# Substitutions in a nanobody directed at a Bifidobacterium PIN domain protein

The target is a PIN domain-containing protein from Bifidobacterium, possibly a single domain of a longer chain. Its site is a mostly helical surface on which leucine and valine side chains lie among charged residues. All structures and binding outcomes described here come from computational prediction, not measurement.

Target sequence: MVKLLFDTNILLDLCNANRAPFHQDSLDLLGRCVRRGDVEMMVCVASLNDVYYVLRRHYGSERQARQYVGKLMELFDVRPLLPRHARRSLASDEPDFEDGLIRAVAEDAGVDVIVSRDGAAFAGSSIPRKTARECLEAML

Starting nanobody sequence: EVQLVESGGGLVQPGRSLTLSCAASGFTSSILGAGWYRQAPGKQRELVAAIVLGFISYADSVKGRFTISRDNAKNSIYLQMNSLRPEDTALYYCAAIERKTRREYWGQGTQVTVSS

Predicted starting complex, target first:
Amino acid sequence: MVKLLFDTNILLDLCNANRAPFHQDSLDLLGRCVRRGDVEMMVCVASLNDVYYVLRRHYGSERQARQYVGKLMELFDVRPLLPRHARRSLASDEPDFEDGLIRAVAEDAGVDVIVSRDGAAFAGSSIPRKTARECLEAML
Amino acid sequence: EVQLVESGGGLVQPGRSLTLSCAASGFTSSILGAGWYRQAPGKQRELVAAIVLGFISYADSVKGRFTISRDNAKNSIYLQMNSLRPEDTALYYCAAIERKTRREYWGQGTQVTVSS
């Protein structure tokens, strides 16, 4: 079982066709992961809130934003965000506090790869960071 | 038990259109995802189009020409193929993943031949 945690921007890529070419990469990864049956796709619960707010502004529709969040919750294992994750993020030096939260959640969930386009955000992590395209290539 | 049956293949001239249908039966839960794949002689099978809970992707070679859709009431998956080219000639397979079991099932395929 391979455990992948998708960061907020990969989820936004998936949900917005205007994010080409990354939209296509995220769709291809999703399709491959669902087909394999031995891949566990994970997201931090905080990422769903961020996706909701961005998509509501982008589509101008409460209904559409909630539809996308609902689809993500059905496809992904939604991981909890706990006070210990915030303490670990405060004790580390990721450029963005949220990136430290995502890393801490990934560590607790035993994640094999963080899927993200931001290499700098996770450079200090013992968990490898790969883009959606890199994950696809490694699965081949 | 579970069956996927493709139909709609045939011989067509370049520039014409075809619609492939995939009738699914015997599933014990709803379909999580479905896709169309194709295999030309001497080549590896390749993804043409996929739909997973409304997230849709296409192979680059068919973007803008092919459209995948799903009719949950009829338990059917469709591939609309427009502006067909000789290189679209292949055996086309339907595949689907059952939601609760995550098992993948395949049809036997329908032949599409594009030539003058």
């Amino acid at each position: 079982m391979v455990k992948l945690l998708f960061d907020t921007n990969i989820l936004l890529d998936l949900c917005n066709a205007n994010r080409a070419p990354f939209h296509q990469d995220s769709l291809d990864l999703l399709g491959r992961c669902v087909r394999r049956g031995d891949v566990e796709m994970m997201v931090c619960v905080a990422s769903l809130n961020d996706v909701y707010y961005v998509l509501r502004r982008h589509y101008g529709s409460e209904r559409q934003a909630r539809q996308y969040v609902g689809k993500l919750m059905e496809l992904f294992d939604v991981r909890p965000l706990l006070p210990r994750h915030a303490r670990r993020s405060l004790a580390s030096d990721e450029p963005d506090f949220e990136d430290g939260l995502i890393r801490a959640v990934a560590e607790d969930a035993g994640v094999d790869v963080i899927v993200s386009r931001d290499g700098a955000a996770f450079a200090g992590s013992s968990i490898p960071r790969k883009t959606a395209r890199e994950c696809l290539e490694a699965m081949l | 038990e579970v069956q996927l049956v493709e139909s709609g293949g045939g011989l067509v001239q370049p520039g014409r259109s075809l619609t492939l249908s995939c009738a699914a039966s015997g599933f014990t839960s709803s379909i999580l995802g479905a896709g169309w794949y194709r295999q030309a002689p001497g080549k590896q099978r390749e993804l043409v189009a996929a739909i997973v809970l409304g997230f849709i992707s296409y192979a680059d070679s068919v973007k803008g020409r092919f459209t995948i859709s799903r009719d949950n009431a009829k338990n059917s998956i469709y591939l609309q193929m427009n502006s067909l080219r000789p290189e679209d000639t292949a055996l086309y397979y339907c595949a689907a993943i059952e939601r609760k079991t995550r098992r993948e099932y395949w049809g036997q395929g329908t032949q599409v031949t594009v030539s003058s």

Numbering is sequential along each chain and follows no antibody scheme. At the start, the binder's CDR2 residues Val52, Leu53 and Phe55 meet target Leu75. In CDR3, Ile97 rests on target Val34, while Arg99 and Glu104 form salt bridges with target Glu74 and Arg35, respectively. Each variant is made from, and compared with, the incumbent: the best design so far.

## V52I, L53K, F55D and I97Q

The variant combining V52I, L53K, F55D and I97Q is predicted to bind more weakly than the starting design. It has no reliable placement, so its contacts are unknown. The substitutions put charged or polar groups where hydrophobic side chains meet target Leu75 and Val34. Burying such groups is probably costly, but no single change can be blamed.

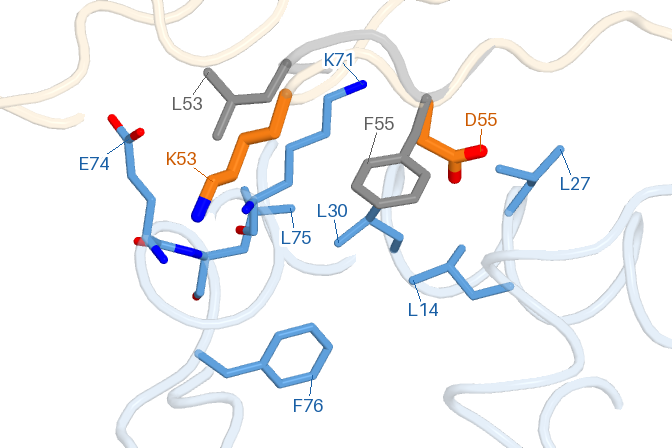
F55D and L53K overlaid on the earlier design's pose, with old side chains in gray, new ones in orange and target residues, including Leu30, Glu74 and Leu75, in blue. Here and below, any dashes link polar atoms that lie close in one sampled model; the text goes by what most predictions agree on, which may be fewer bonds.

## G33A

G33A, in CDR1, leaves predicted binding essentially unchanged. Binder Gly33 has no consistent target contact, and the added methyl group only grazes target Val34. Binder Val52 gains contact with target Leu30, without evident benefit. The starting design remains the incumbent.

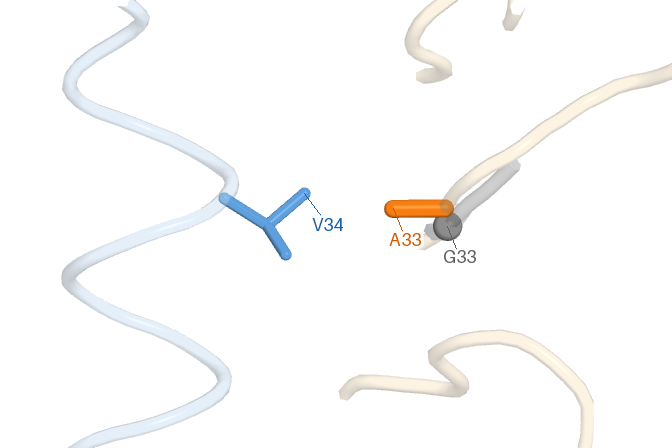
G33A beside target Val34.

## S30P

With S30P, also in CDR1, the nanobody is predicted to bind about as tightly as before. Neither serine nor proline engages the target. The loop appears to tolerate proline's restricted backbone without profiting from it, and the variant is set aside.

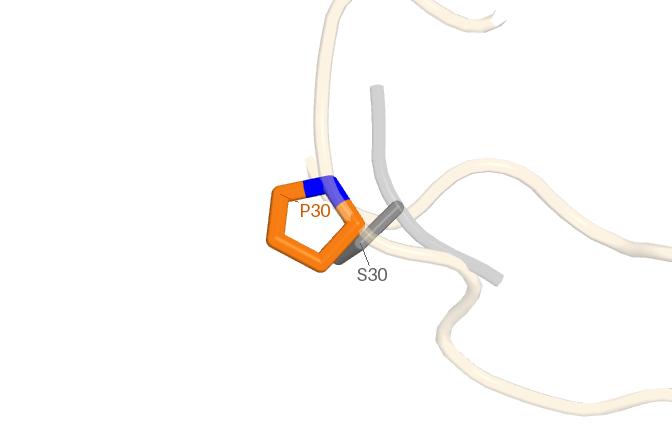
S30P, with no target residue near enough to be shown.

## F55L

The CDR2 substitution F55L is predicted to weaken binding. Binder Phe55 lies against target Leu14, Cys15, Leu27, Leu30, Tyr68, Lys71 and Leu75, whereas the leucine variant cannot be placed with confidence. Leucine is hydrophobic too, so this largely nonpolar patch may require the size and flat face of a ring. Phe55 stays.

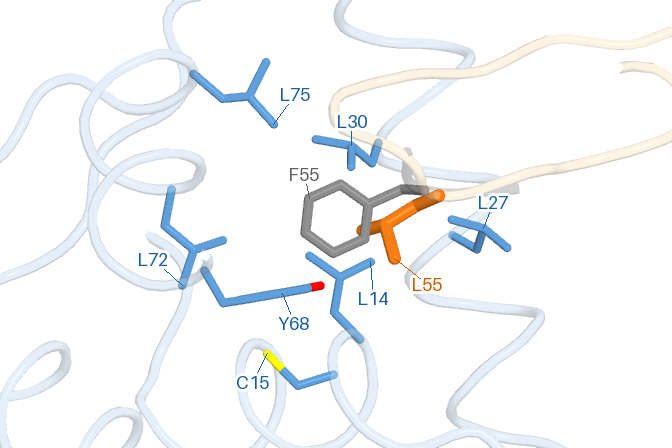
F55L among target Leu14, Cys15, Leu30, Tyr68 and Leu75.

## L53A

The L53A variant is predicted to bind more tightly and becomes the incumbent. Binder Leu53 contacts target Glu74 and Leu75, of which alanine retains only Leu75. Nearby in CDR2, Val52 trades target Leu75 for Leu30, and Phe55 trades target Leu27 for Leu72. Framework Lys63 stops packing against target Gln24. Removing the branched side chain may let the loop settle more favorably against the helices.

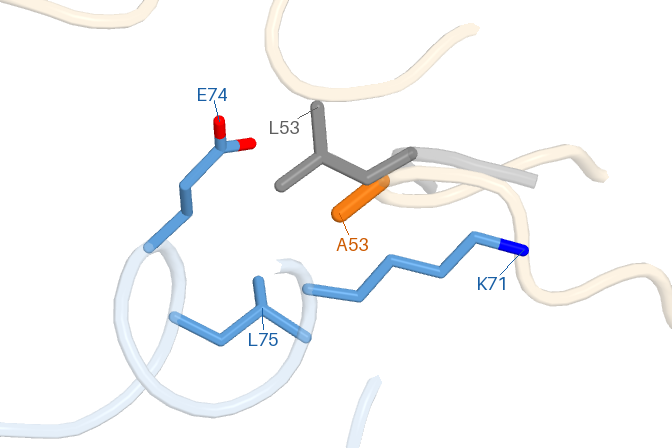
L53A near target Lys71, Glu74 and Leu75.

## F55L in the Ala53 background

Repeated on the new incumbent, F55L gives a variant predicted to bind far more weakly, and it is discarded. The binder's ring now reaches target Leu72 along with most of its earlier partners, and replacing it again leaves no dependable bound arrangement. Agreement between the two backgrounds suggests that hydrophobicity alone is insufficient here.

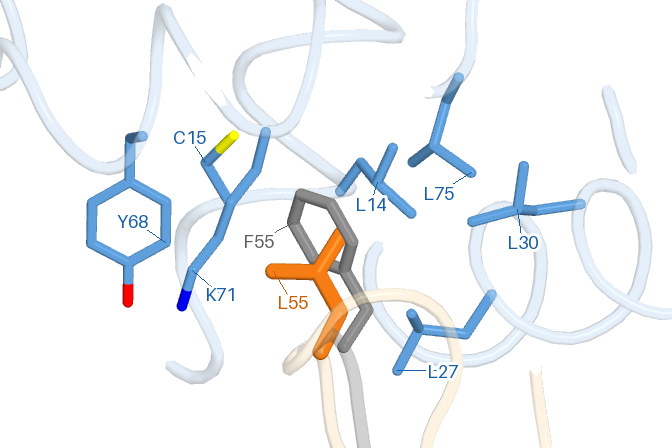
F55L with target Leu14, Leu30, Tyr68, Lys71 and Leu75.

## R99Y

Weaker binding is predicted for R99Y, in CDR3. Binder Arg99 forms a salt bridge with target Glu74, which an uncharged tyrosine cannot reproduce. Loss of that attraction is a plausible cause, although the variant's position is too uncertain to show what tyrosine does. Arginine is retained.

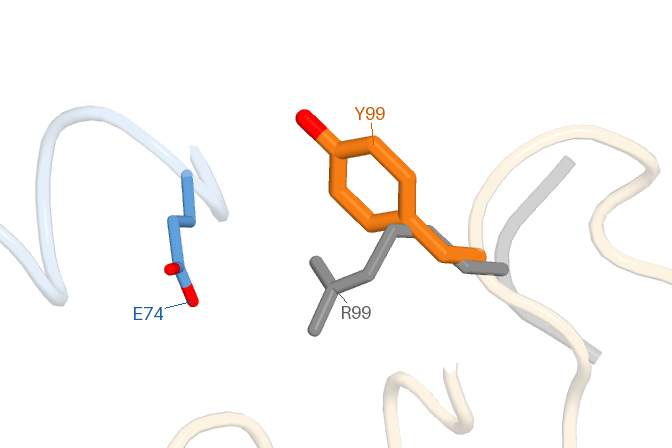
R99Y opposite target Glu74.

## L32Y, G54D, S57Y and R99N

Together, L32Y, G54D, S57Y and R99N are predicted to make the nanobody bind much more weakly. In the incumbent, which stands, Leu32 meets target Val34, Gly54 brushes target Lys71, Ser57 rests on target Leu27 and Arg99 pairs with target Glu74. No trustworthy complex emerges for the variant. Crowding by larger side chains and loss of the positive charge could both contribute.

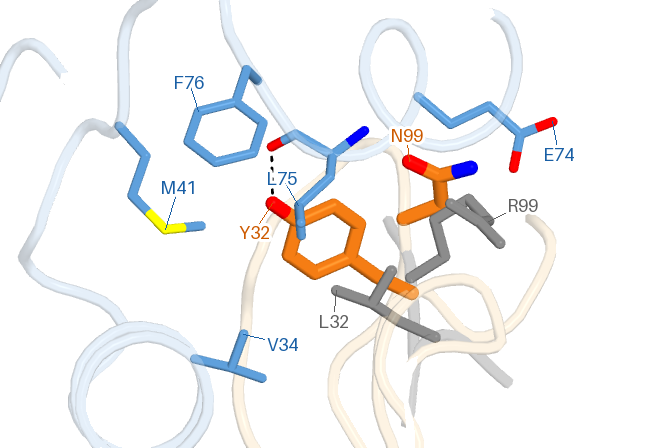
L32Y and R99N with target Val34, Met41, Glu74 and Leu75.

## V52Y

With V52Y, in CDR2, the nanobody is predicted to bind far more tightly. Valine contacts target Leu30 and Val34; tyrosine keeps these and extends to target Gly31 and Leu75. Because glycine has no side chain, it probably leaves room on the helix for a broad ring that valine cannot fill.

Elsewhere, binder Arg102 gains hydrogen bonds to the backbone of target Cys33 and Val34 and lies against target Gly37. Binder Ser57 loses its packing with target Leu27, and binder Lys63 its hydrogen bond to target Gln24. Tyr52 is carried forward with Ala53.

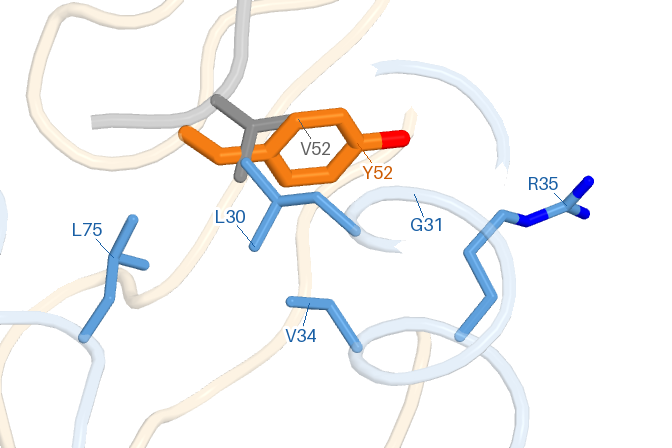
V52Y against target Leu30, Gly31, Val34, Arg35 and Leu75.

## L32W

The CDR1 substitution L32W makes little difference to predicted binding. Tryptophan preserves leucine's contact with target Val34, reaches target Met41 and Leu75, and hydrogen-bonds to the Leu75 backbone. However, binder Arg99 loses its salt bridge, packing and backbone hydrogen bond with target Glu74. The gains and losses may cancel, and the incumbent is unchanged.

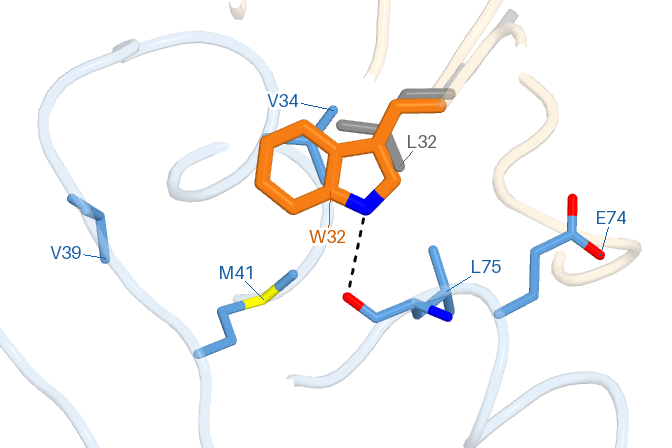
L32W near target Val34, Met41, Glu74 and Leu75.

## E98D

The E98D variant is predicted to bind on a par with the incumbent and is not adopted. This CDR3 substitution shortens the side chain while preserving its charge. Neither residue makes a persistent target contact, consistent with the neutral result.

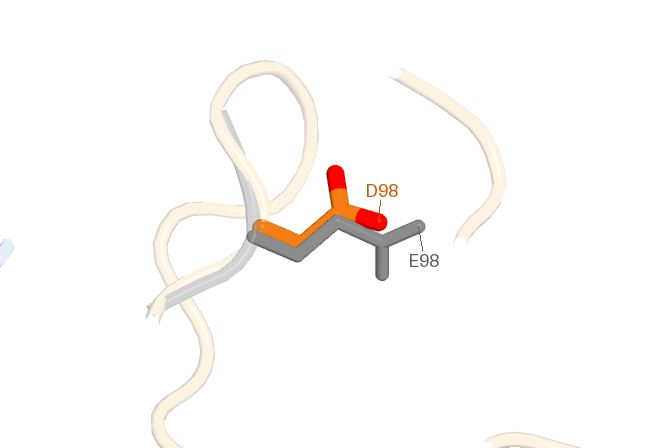
E98D, with no target residue within drawing range.

## S57Q, I97M, R99E and R102K

Much weaker binding is predicted when S57Q, I97M, R99E and R102K are combined. Binder Gln57 gains a hydrogen bond to target Asp28, and Met97 keeps isoleucine's contacts with target Val34 and Arg35. By contrast, binder Glu99 loses the hold on target Glu74, which it may repel. Binder Lys102 reproduces neither arginine's hydrogen bonds to the backbone of target Cys33, Val34 and Val39 nor its contact with Gly37. These CDR3 losses are the likeliest explanation, though their effects cannot be separated. The incumbent stands.

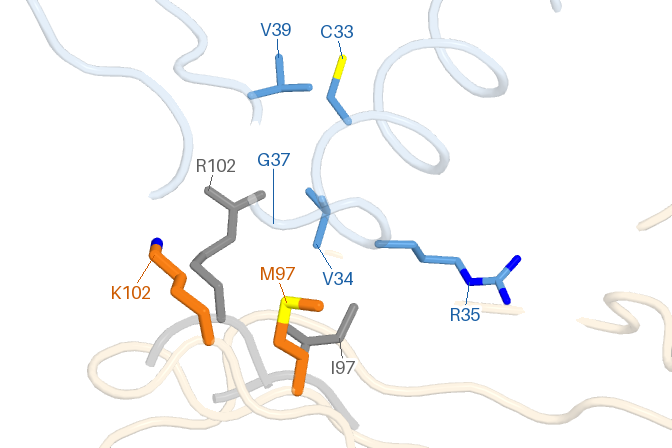
R102K and I97M with target Cys33, Val34, Arg35, Gly37 and Val39.

## S30D, A53K, I97T and R99S

A variant bearing S30D, A53K, I97T and R99S is predicted to bind about as well as the incumbent and does not replace it. Binder Asp30 stays clear of the target, and Thr97 keeps target Val34 but loses Arg35. Binder Ser99 gives up the interactions with target Glu74, while Lys53 forms its own salt bridge to that glutamate. Binder Leu32, Ser57 and Arg102 also gain contacts with target Leu75, Leu27 and the Arg36 backbone, respectively. A positive charge from CDR2 may therefore stand in for the one removed from CDR3.

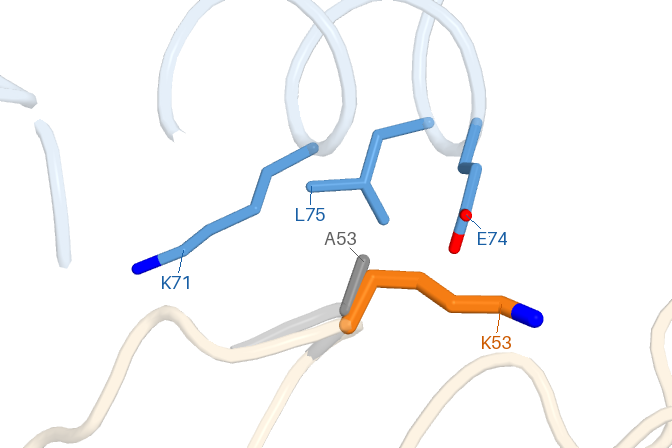
A53K beside target Lys71, Glu74 and Leu75.

## S30P, L32W, I56T and E104Q

The combination of S30P, L32W, I56T and E104Q is predicted to bind more tightly, and all four substitutions enter the incumbent. Binder Trp32 again adds contacts with target Met41 and Leu75, including the backbone hydrogen bond. Binder Pro30 remains off the interface, and Thr56, like isoleucine, only skims target Leu27.

Target Arg35 changes partners, losing its salt bridge with binder position 104 and its contacts with framework Tyr37 but gaining a hydrogen bond with binder Tyr52. Binder Ala53 and Ser57 gain packing against target Lys71 and Leu27, respectively, while Arg99 loses its packing against target Glu74. S30P and L32W are each neutral alone, so the benefit may come from the other substitutions or from the combination.

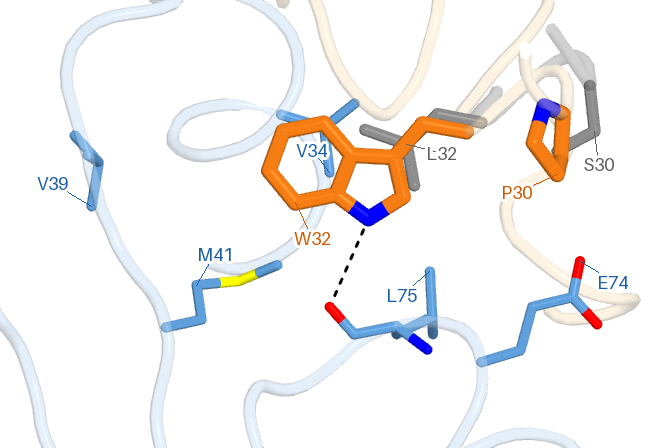
L32W and S30P, shown with target Val34, Met41, Glu74 and Leu75.

## R102F

R102F, in CDR3, is predicted to weaken binding sharply and is rejected. In this incumbent, Arg102 lies against the target loop residues Met1 and Gly37. The phenylalanine variant has no well-defined binding position, suggesting that nonpolar bulk cannot replace a long, charged side chain here.

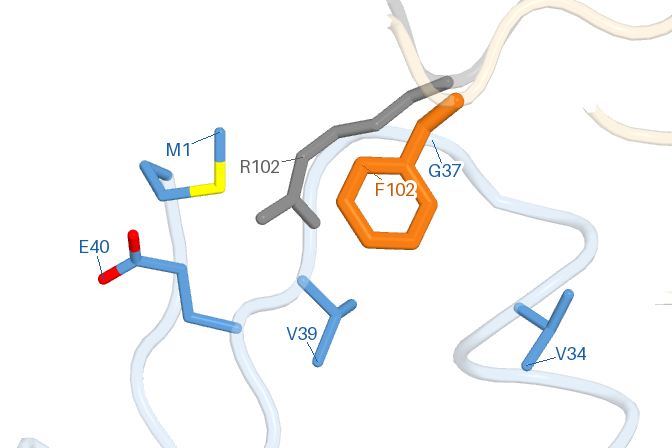
R102F overlaid on the earlier design's pose, near target Met1, Gly37, Val39 and Glu40.

## R102S

The R102S variant is predicted to bind far more weakly. Serine still contacts target Gly37 but no longer reaches Met1. Since both a small polar residue and a large aromatic one fare poorly, arginine's reach together with its guanidinium group may be what matters. Arg102 is kept.

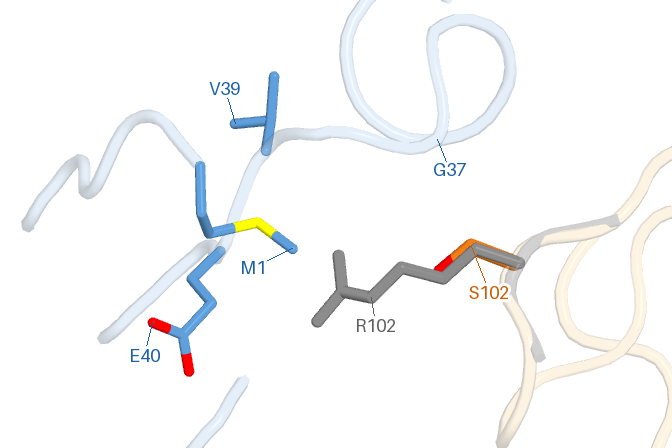
R102S with target Met1, Gly37, Val39 and Glu40.

## W32L, Y52T, A53I and R102H

Introducing W32L, Y52T, A53I and R102H together causes a large drop in predicted binding. The substitutions remove the binder rings that cover target Val34 and Leu75, put a branched residue beside target Lys71 and Glu74, and shorten the side chain reaching target Met1. Any of these could contribute, and the modelled complex is too uncertain to assign new contacts. None is carried forward.

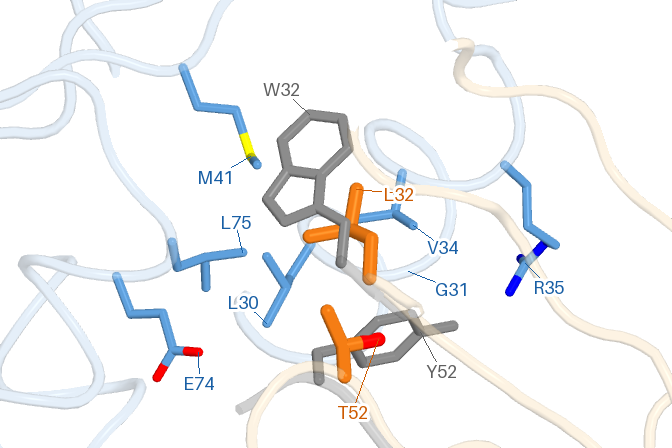
Y52T and W32L among target Leu30, Gly31, Val34, Met41 and Leu75.

## R99S

With R99S alone, the nanobody is predicted to bind much more weakly, so arginine stays. Binder Arg99 only lightly touches target Glu74, Leu75, Phe76 and Asp77. Serine makes no lasting contact, and binder Arg102 loses target Met1. These small changes do not readily explain so large an effect. Longer-range attraction to the acidic target residues may matter, which would fit the earlier tolerance of Ser99 when Lys53 supplies a positive charge.

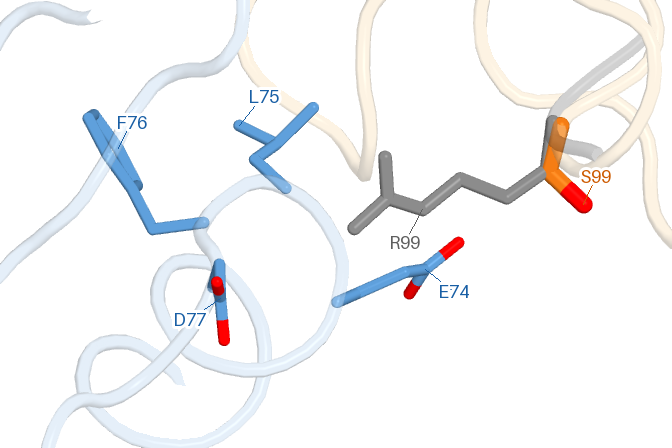
R99S near target Glu74, Leu75, Phe76 and Asp77.

## The final design

The best design carries S30P, L32W, V52Y, L53A, I56T and E104Q. It is predicted to bind far more tightly than the starting nanobody, and its interface is modelled with confidence.

Final sequence: EVQLVESGGGLVQPGRSLTLSCAASGFTSPIWGAGWYRQAPGKQRELVAAIYAGFTSYADSVKGRFTISRDNAKNSIYLQMNSLRPEDTALYYCAAIERKTRRQYWGQGTQVTVSS

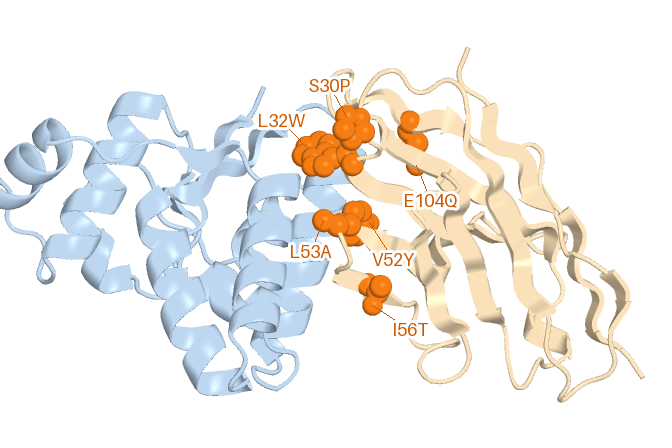
The whole final complex, with the target in pale blue, the binder in pale orange and side chains that differ from the start as orange spheres.

## What the target wants from a binder

The predictions favor aromatic side chains over the target's hydrophobic helical surface. Binder Phe55 occupies the patch around target Leu14, Tyr68 and Leu72, and Tyr52 spans target Leu30, Gly31, Val34 and Leu75. Between them, alanine is preferred to leucine at binder position 53. Binder Trp32 extends the interface to target Met41, although it brings no predicted gain alone. Binder Ser57, Ile97 and framework Leu47 add contacts whose individual value is untested.

Around this core, the predictions favor arginine at binder position 102, beside target Met1 and Gly37, and a positive charge near target Glu74, supplied by binder Arg99 or possibly Lys53. They disfavor replacing Phe55 with leucine, introducing several polar groups into the hydrophobic contacts, exchanging Arg102, and removing the charge at position 99 without compensation. The single substitutions tried at binder positions 30, 33 and 98, which make little or no target contact, leave predicted binding about the same.